# Mutating a nanobody against a phage ClpS domain

The target is the adaptor protein ClpS core domain-containing protein from an uncultured Caudovirales phage.

Target sequence: MPEIETIVEKETETVQNIKEPEKYQVIFVNDNFTPMEFVVEALMAIFHHTKAAAEKIMIDIHEKGKGTAGVFFYEIAEQKALETTHLARSKGHPLNVEIETV

Starting nanobody (both chains are numbered sequentially): QVQLVESGGGLVQAGGSLRLSCAASGSLSRIFSMGWYRQAPGKERELVAAILLNGETDYADSVKGRFTISRDNAKNTVYLQMNSLKPEDTAVYYCNFVTILRGPRRFSLKDYWGKGTPVTVSS

Backbone model:
Amino acid sequence: MPEIETIVEKETETVQNIKEPEKYQVIFVNDNFTPMEFVVEALMAIFHHTKAAAEKIMIDIHEKGKGTAGVFFYEIAEQKALETTHLARSKGHPLNVEIETV
Amino acid sequence: QVQLVESGGGLVQAGGSLRLSCAASGSLSRIFSMGWYRQAPGKERELVAAILLNGETDYADSVKGRFTISRDNAKNTVYLQMNSLKPEDTAVYYCNFVTILRGPRRFSLKDYWGKGTPVTVSS
């Protein structure tokens, strides 16, 4: 009964796509003014990376122009993007933060 | 085009009070935070107070207990009540709004800054 298997496969695929909430990456955008030390601090304090991991992400941001600070459900990604932007501005840094679907 | 308009600055004697207001003109996306920064002559701009989307506040240590930030979300307006003013509070005060700009795949945080309102606290 090939039609039954086709229907089940399609419904399973549809149900999986509908039921899984989308995740979002929080992206730091490189600029010429934000200190690399601040980027490491933010990655550790807000995103809870180890110093070694934060330094690798910071290097990627510097070399590639952008880097992913973390991946979260939307509400958490939004909160962390705001926290990062607020911290940056409170220290006089122009760091831009973006949120993108994975 | 969005503009932030500060008001309420001026000259006041030490120990006095002022209330700053800042309102956004134009349409803004969802506002993530509203805040006040200040810049004294010869110094860098510093945070005074901010109120975040979740209602959490952040104050500079130098103003805690004396200044109170509040907002009216219906009017896109932020206020700074400044009490027990000191000569050290003399600065130009700038308001700052952080919003999100929504694109099809990407959301960007965008700041807006006011032109500043001068505050002078005389001894």

Every structure and binding outcome here is computed, not measured.

## Trial 1

Problem: Would we regret ordering S33R/F107G?

Solution: No, predicted binding improves greatly, and this becomes the parent. In CDR1, Ser33 only grazes the target's Leu82, whereas the longer Arg33 hydrogen-bonds to its His86 and Ser90 and rests against Arg89. In CDR3, Gly107 gives up phenylalanine's packing on the target's Ile99 but keeps the backbone hydrogen bond. Either mutation could be responsible.

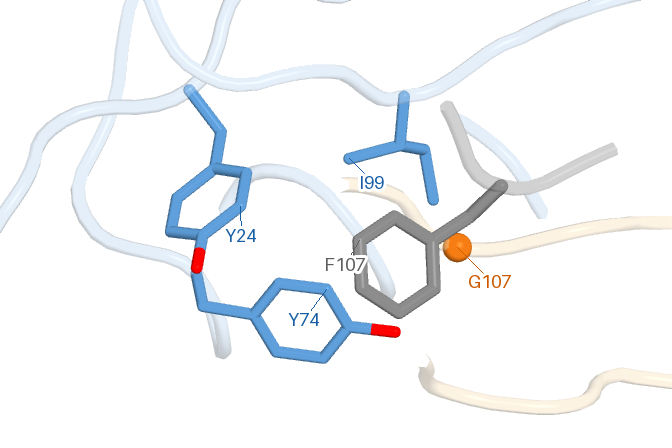
F107G near the target's Tyr24, Tyr74 and Ile99, with the old side chain gray, the new one orange and target residues blue. In every panel, a dashed line is a polar contact in that particular model; the text goes by what most predictions agree on, which may be fewer bonds.

## Trial 2

Problem: Could you tell me whether R33E/G107M improves affinity?

Solution: No, predicted affinity drops, so the parent stays. Glu33 holds the target's His86 but loses Ser90 and Arg89. Met107 adds packing on the target's Tyr24, Tyr74 and Ile99, while the binder's Arg102 leaves Tyr74. A side chain at 107 may displace useful neighbours.

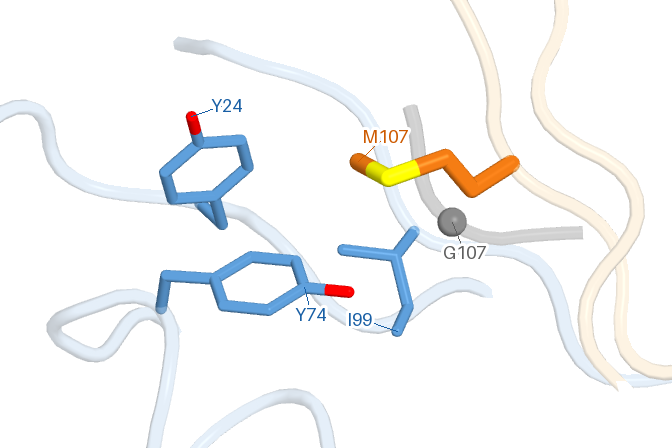
G107M with the target's Tyr24, Tyr74 and Ile99.

## Trial 3

Problem: How does F32Y/I100H affect the bound state?

Solution: The modelled complex is strongly destabilised, and we keep the parent. Tyr32 in CDR1 and His100 in CDR3 both hydrogen-bond to the target's Glu78, but the binder's Arg30 loses its salt bridge there. Both replace greasy side chains that lay against the target's Leu82, and the new polar bonds may be poor compensation.

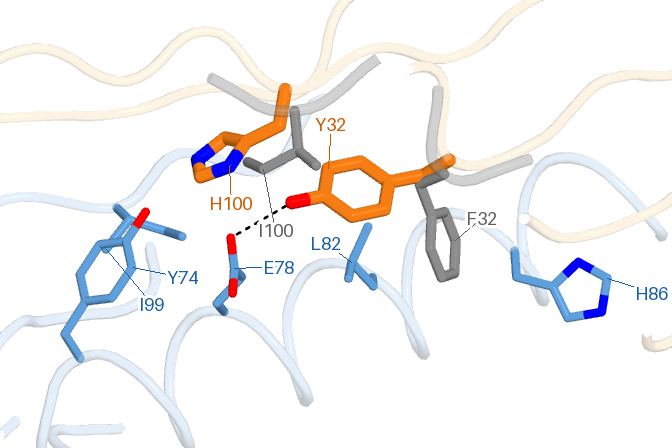
F32Y/I100H with the target's Tyr74, Glu78, Leu82, His86 and Ile99.

## Trial 4

Problem: Is F32L/S108V an order we would regret?

Solution: No, computed binding improves, giving a new parent. Leu32 keeps phenylalanine's contact with the target's Leu82 and trades His86 for Glu78. In CDR3, Ser108 had no stable partner, while Val108 lies against the target's Glu98. Valine favors extended backbones, which may suit pairing with this target strand. The binder's Asp58 also regains a hydrogen bond to the target's His86, though Arg33 loses its bond to Ser90.

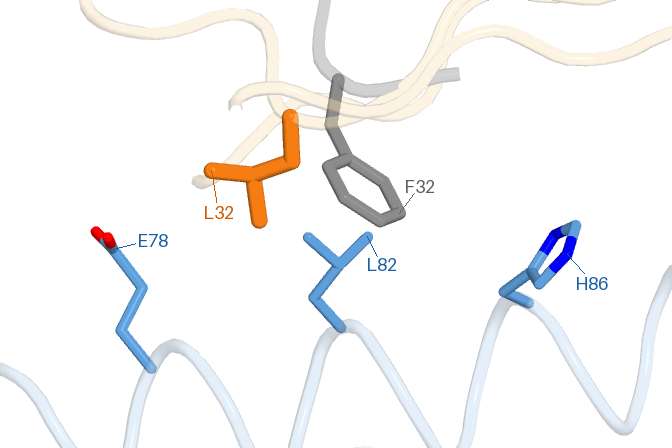
F32L with the target's Glu78, Leu82 and His86.

## Trial 5

Problem: Does L52N/G107L raise affinity?

Solution: No, predicted affinity falls sharply, and the parent stands. Leu52 in CDR2 rested on the target's His86, whereas polar Asn52 merely brushes Leu82. Leu107 adds contact with the target's Tyr74 and Ile99, but framework Tyr37 loses its hydrogen bond to the target's Arg89 backbone. Again, filling position 107 brings no net gain.

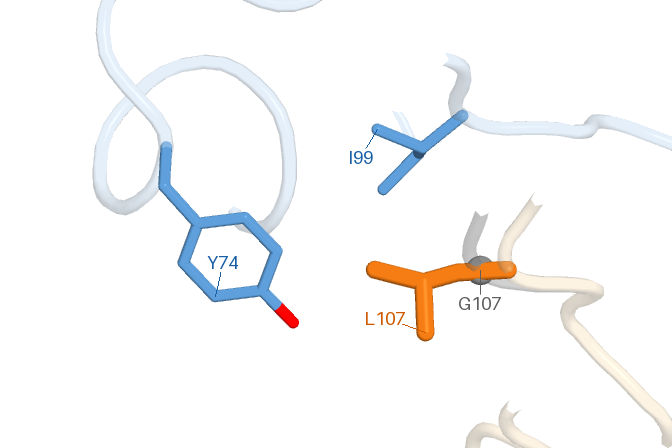
G107L with the target's Tyr74 and Ile99.

## Trial 6

Problem: How would you characterise the impact of D58S/D111E on the complex?

Solution: It is predicted to be much less stable, so neither mutation is kept. In CDR2, Ser58 loses aspartate's hydrogen bond to the target's His86. In CDR3, Glu111 preserves the salt bridge to the target's Arg89, yet nearby Leu109 loses its backbone bond to the target's Val97. The longer acid may nudge the loop out of place.

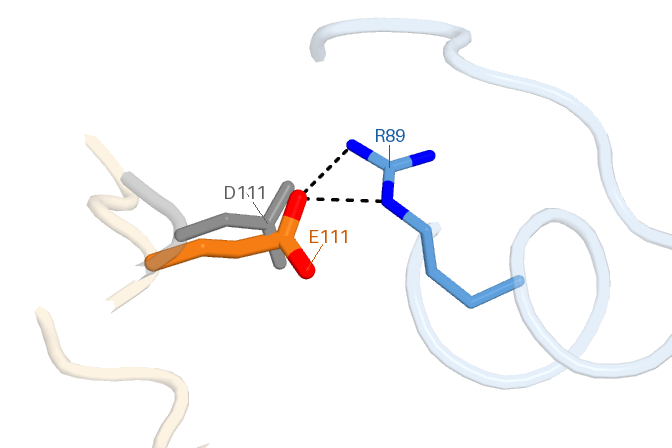
D111E with the target's Arg89.

## Trial 7

Problem: Would ordering L53F/R105E be a mistake for binding?

Solution: Not really; predicted binding is about the same, and the parent stays. In CDR2, Leu53 hardly reached the target, while Phe53 meets its Leu82. In CDR3, Glu105 loses one hydrogen bond to the target's Thr101 but retains the backbone one. Tolerating this charge reversal suggests that the backbone matters most at 105.

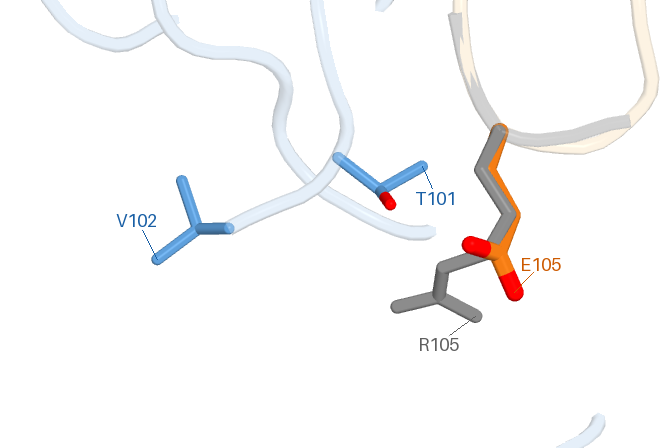
R105E with the target's Thr101 and Val102.

## Trial 8

Problem: Can you say whether L52Q/V108K strengthens binding?

Solution: No, computed affinity declines, and we retain the parent. Gln52 moves from the target's His86 to Leu82. Lys108 lies against the target's Glu98 as valine did, without forming the salt bridge their charges might suggest. Framework Tyr37 also loses its bond to the target.

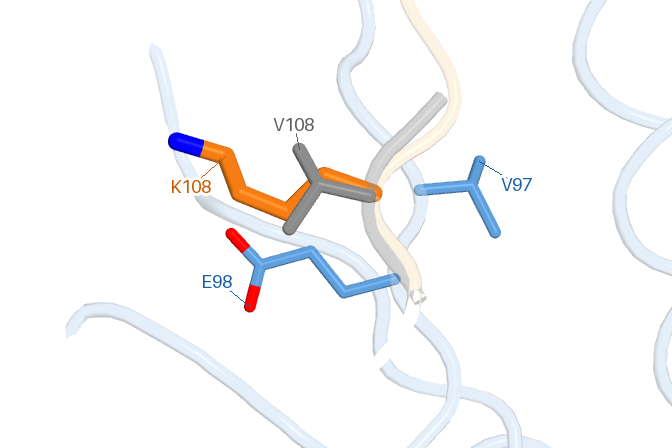
V108K with the target's Val97 and Glu98.

## Trial 9

Problem: What does R33Y/R106Y do to the bound state?

Solution: It is markedly destabilised in the prediction, so the parent remains. Tyr33 still bonds to the target's His86 and adds Leu82, but the binder's Leu52 and Leu47 lose their packing, perhaps displaced by the ring. In CDR3, Tyr106 gives up arginine's salt bridge to the target's Glu98 and only skims Ile99 and Glu100.

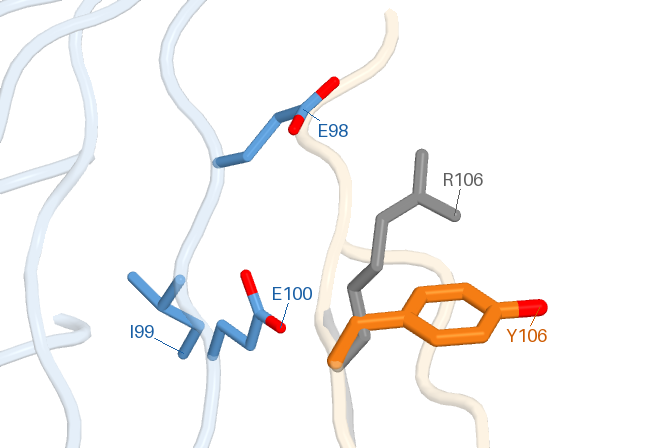
R106Y with the target's Glu98, Ile99 and Glu100.

## Trial 10

Problem: Would we be sorry to have ordered R102S/G107E?

Solution: Probably; predicted binding gets much worse, and the parent stays. In CDR3, short Ser102 loses arginine's contact with the target's Tyr74. Glu107 hydrogen-bonds to that tyrosine instead, but brings its negative charge close to the target's Glu78, where repulsion is likely.

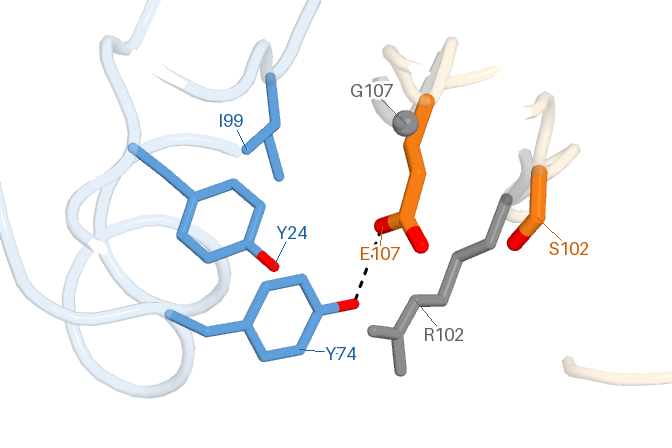
R102S/G107E with the target's Tyr24, Tyr74 and Ile99.

## Trial 11

Problem: Could you tell me whether R33Q/V108T improves affinity?

Solution: No, modelled affinity is roughly steady, leaving the parent in place. Gln33 keeps the hydrogen bond to the target's His86 and adds packing on Leu82, so positive charge seems dispensable here. Thr108 makes lighter contact with the target's Glu98 but shares valine's branched, strand-friendly shape.

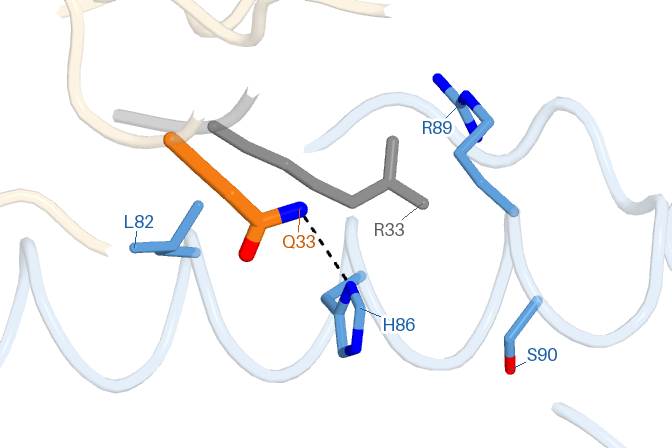
R33Q with the target's Leu82, His86, Arg89 and Ser90.

## Trial 12

Problem: How does the complex respond to V98I/L109G?

Solution: It is predicted to be severely destabilised, and we keep the parent. In the parent's CDR3, Val98 touches the target's Thr85, while Leu109 covers Ala81 and Thr85 and bonds to the Val97 backbone. The mutant cannot be placed reliably, so its contacts are unknown. Glycine plausibly removes a hydrophobic anchor, though the larger Ile98 may contribute.

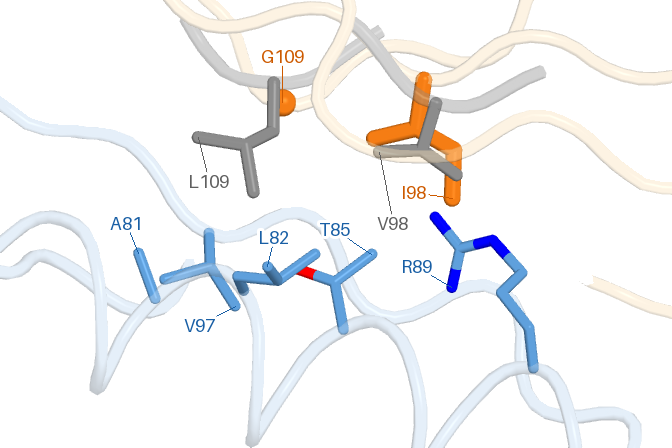
V98I/L109G with the target's Ala81, Leu82, Thr85, Arg89 and Val97.

## Trial 13

Problem: Is L52I/D58L something we would regret ordering?

Solution: Probably; computed binding is far weaker, so the parent stands. Both CDR2 positions touched the target's His86, and neither now holds any lasting contact. Leu58 cannot supply aspartate's hydrogen bond, and Ile52 branches closer to the backbone than leucine, which may spoil the fit.

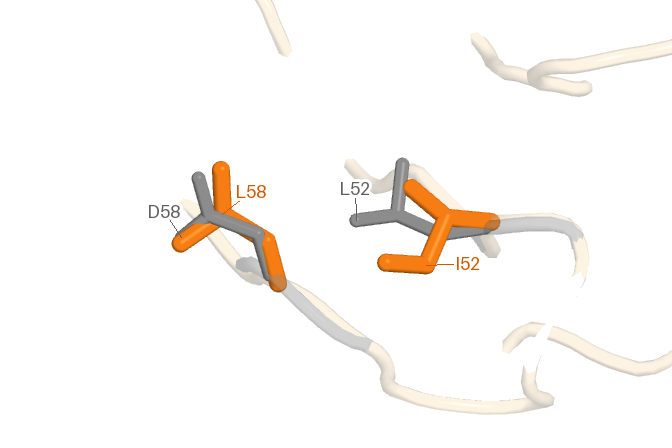
L52I/D58L, with the old binder laid onto the new pose and no target residue close enough to draw.

## Trial 14

Problem: Does affinity gain from R33N/R106M?

Solution: No, predicted affinity hardly moves, and the parent stays. Asn33 preserves the hydrogen bond to the target's His86. Met106 loses the salt bridge to the target's Glu98 but lies against Glu100, which now pairs with the binder's Arg105. That new bridge may offset the loss.

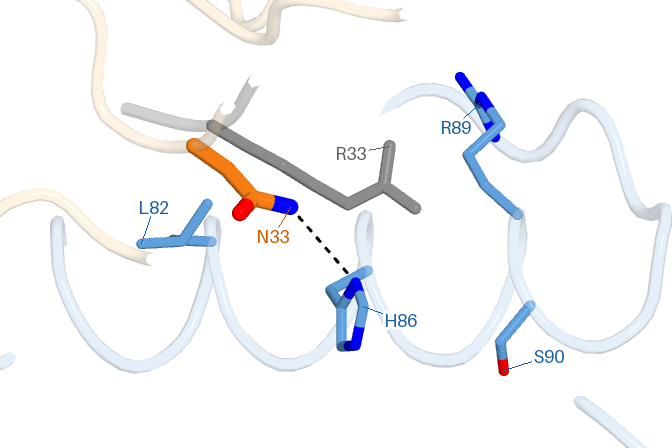
R33N with the target's Leu82, His86, Arg89 and Ser90.

## Trial 15

Problem: How would you describe the effect of R102A/G107P on the bound state?

Solution: The modelled complex is greatly weakened, so neither mutation is kept. Ala102 loses contact with the target's Tyr74. Pro107 has no backbone NH to donate, and glycine's hydrogen bond to the target's Ile99 disappears, probably disrupting the strand pairing.

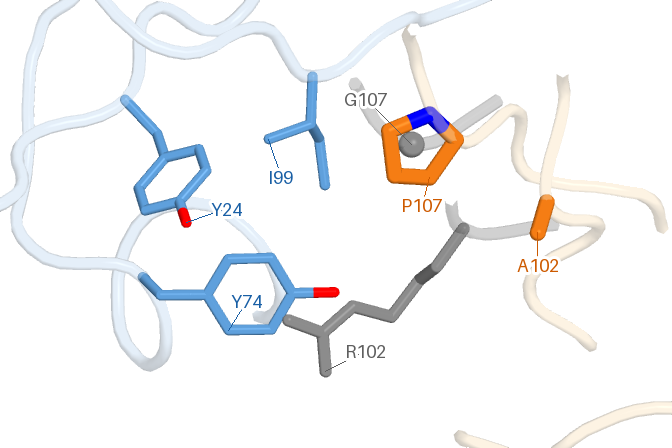
R102A/G107P with the target's Tyr24, Tyr74 and Ile99.

## Trial 16

Problem: Would we regret an order for R30M/A50N?

Solution: Probably; predicted binding is much poorer, and the parent remains. In CDR1, neutral Met30 forfeits arginine's salt bridge to the target's Glu78. In CDR2, Asn50 only brushes the target's His86, as alanine did. The binder shifts on the target, perhaps because it has lost that charged tether.

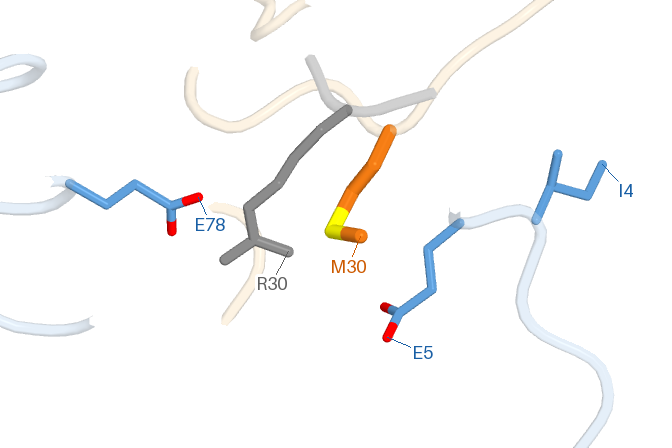
R30M with the target's Ile4, Glu5 and Glu78.

## Trial 17

Problem: Can you tell me whether E56R/T99V improves affinity?

Solution: Yes, predicted affinity improves, and this becomes the parent. In CDR2, Glu56 had no stable contact, and Arg56 only grazes the target's His86. CDR3 position 99 has no steady partner as either threonine or valine. The binder's Leu52 gains packing on the target's Leu82, but the contacts do not otherwise explain the gain.

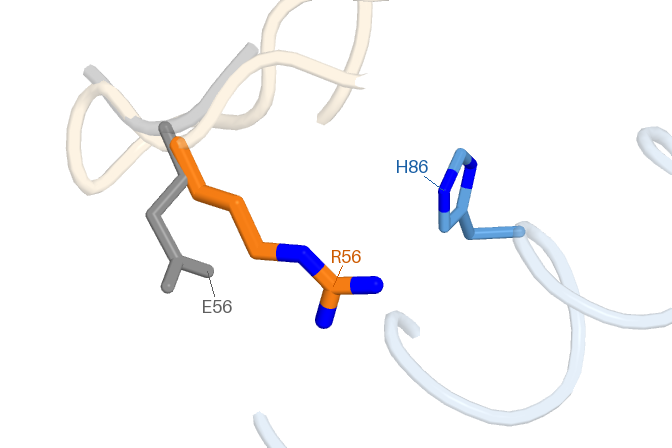
E56R with the target's His86.

## What this target wants

The best design carries F32L/S33R/E56R/T99V/F107G/S108V. It is predicted to bind far better than the start, with a confidently modelled interface.

Final sequence: QVQLVESGGGLVQAGGSLRLSCAASGSLSRILRMGWYRQAPGKERELVAAILLNGRTDYADSVKGRFTISRDNAKNTVYLQMNSLKPEDTAVYYCNFVVILRGPRRGVLKDYWGKGTPVTVSS

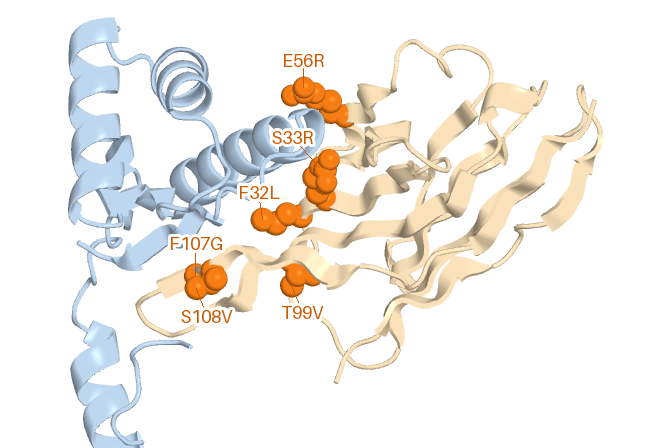
The final complex, with the target pale blue, the binder pale orange and side chains that differ from the start as orange spheres.

Mutations came in pairs, so preferences at single positions are inferences.

Along the target's strand, the predictions favor CDR3 backbone bonds from binder positions 105, 107 and 109 to Thr101, Ile99 and Val97. They favor glycine at 107, a small branched residue at 108, and Arg102 against the target's Tyr74.

On the target's helical face, they favor hydrophobic leucines: Leu32 on Leu82, Leu52 on Leu82 and His86, and Leu109 on Ala81 and Thr85. The target's His86 suits hydrogen bonds from Asp58 and from arginine, glutamine or asparagine at 33. The binder's Arg30 and Asp111 pair with the target's Glu78 and Arg89, while its charges at 105 and 106 appear more negotiable.

The predictions argue against larger residues or proline at 107, stripping the side chain from 109, replacing Leu52 or Asp58, and trading the Arg30 salt bridge for new hydrogen bonds.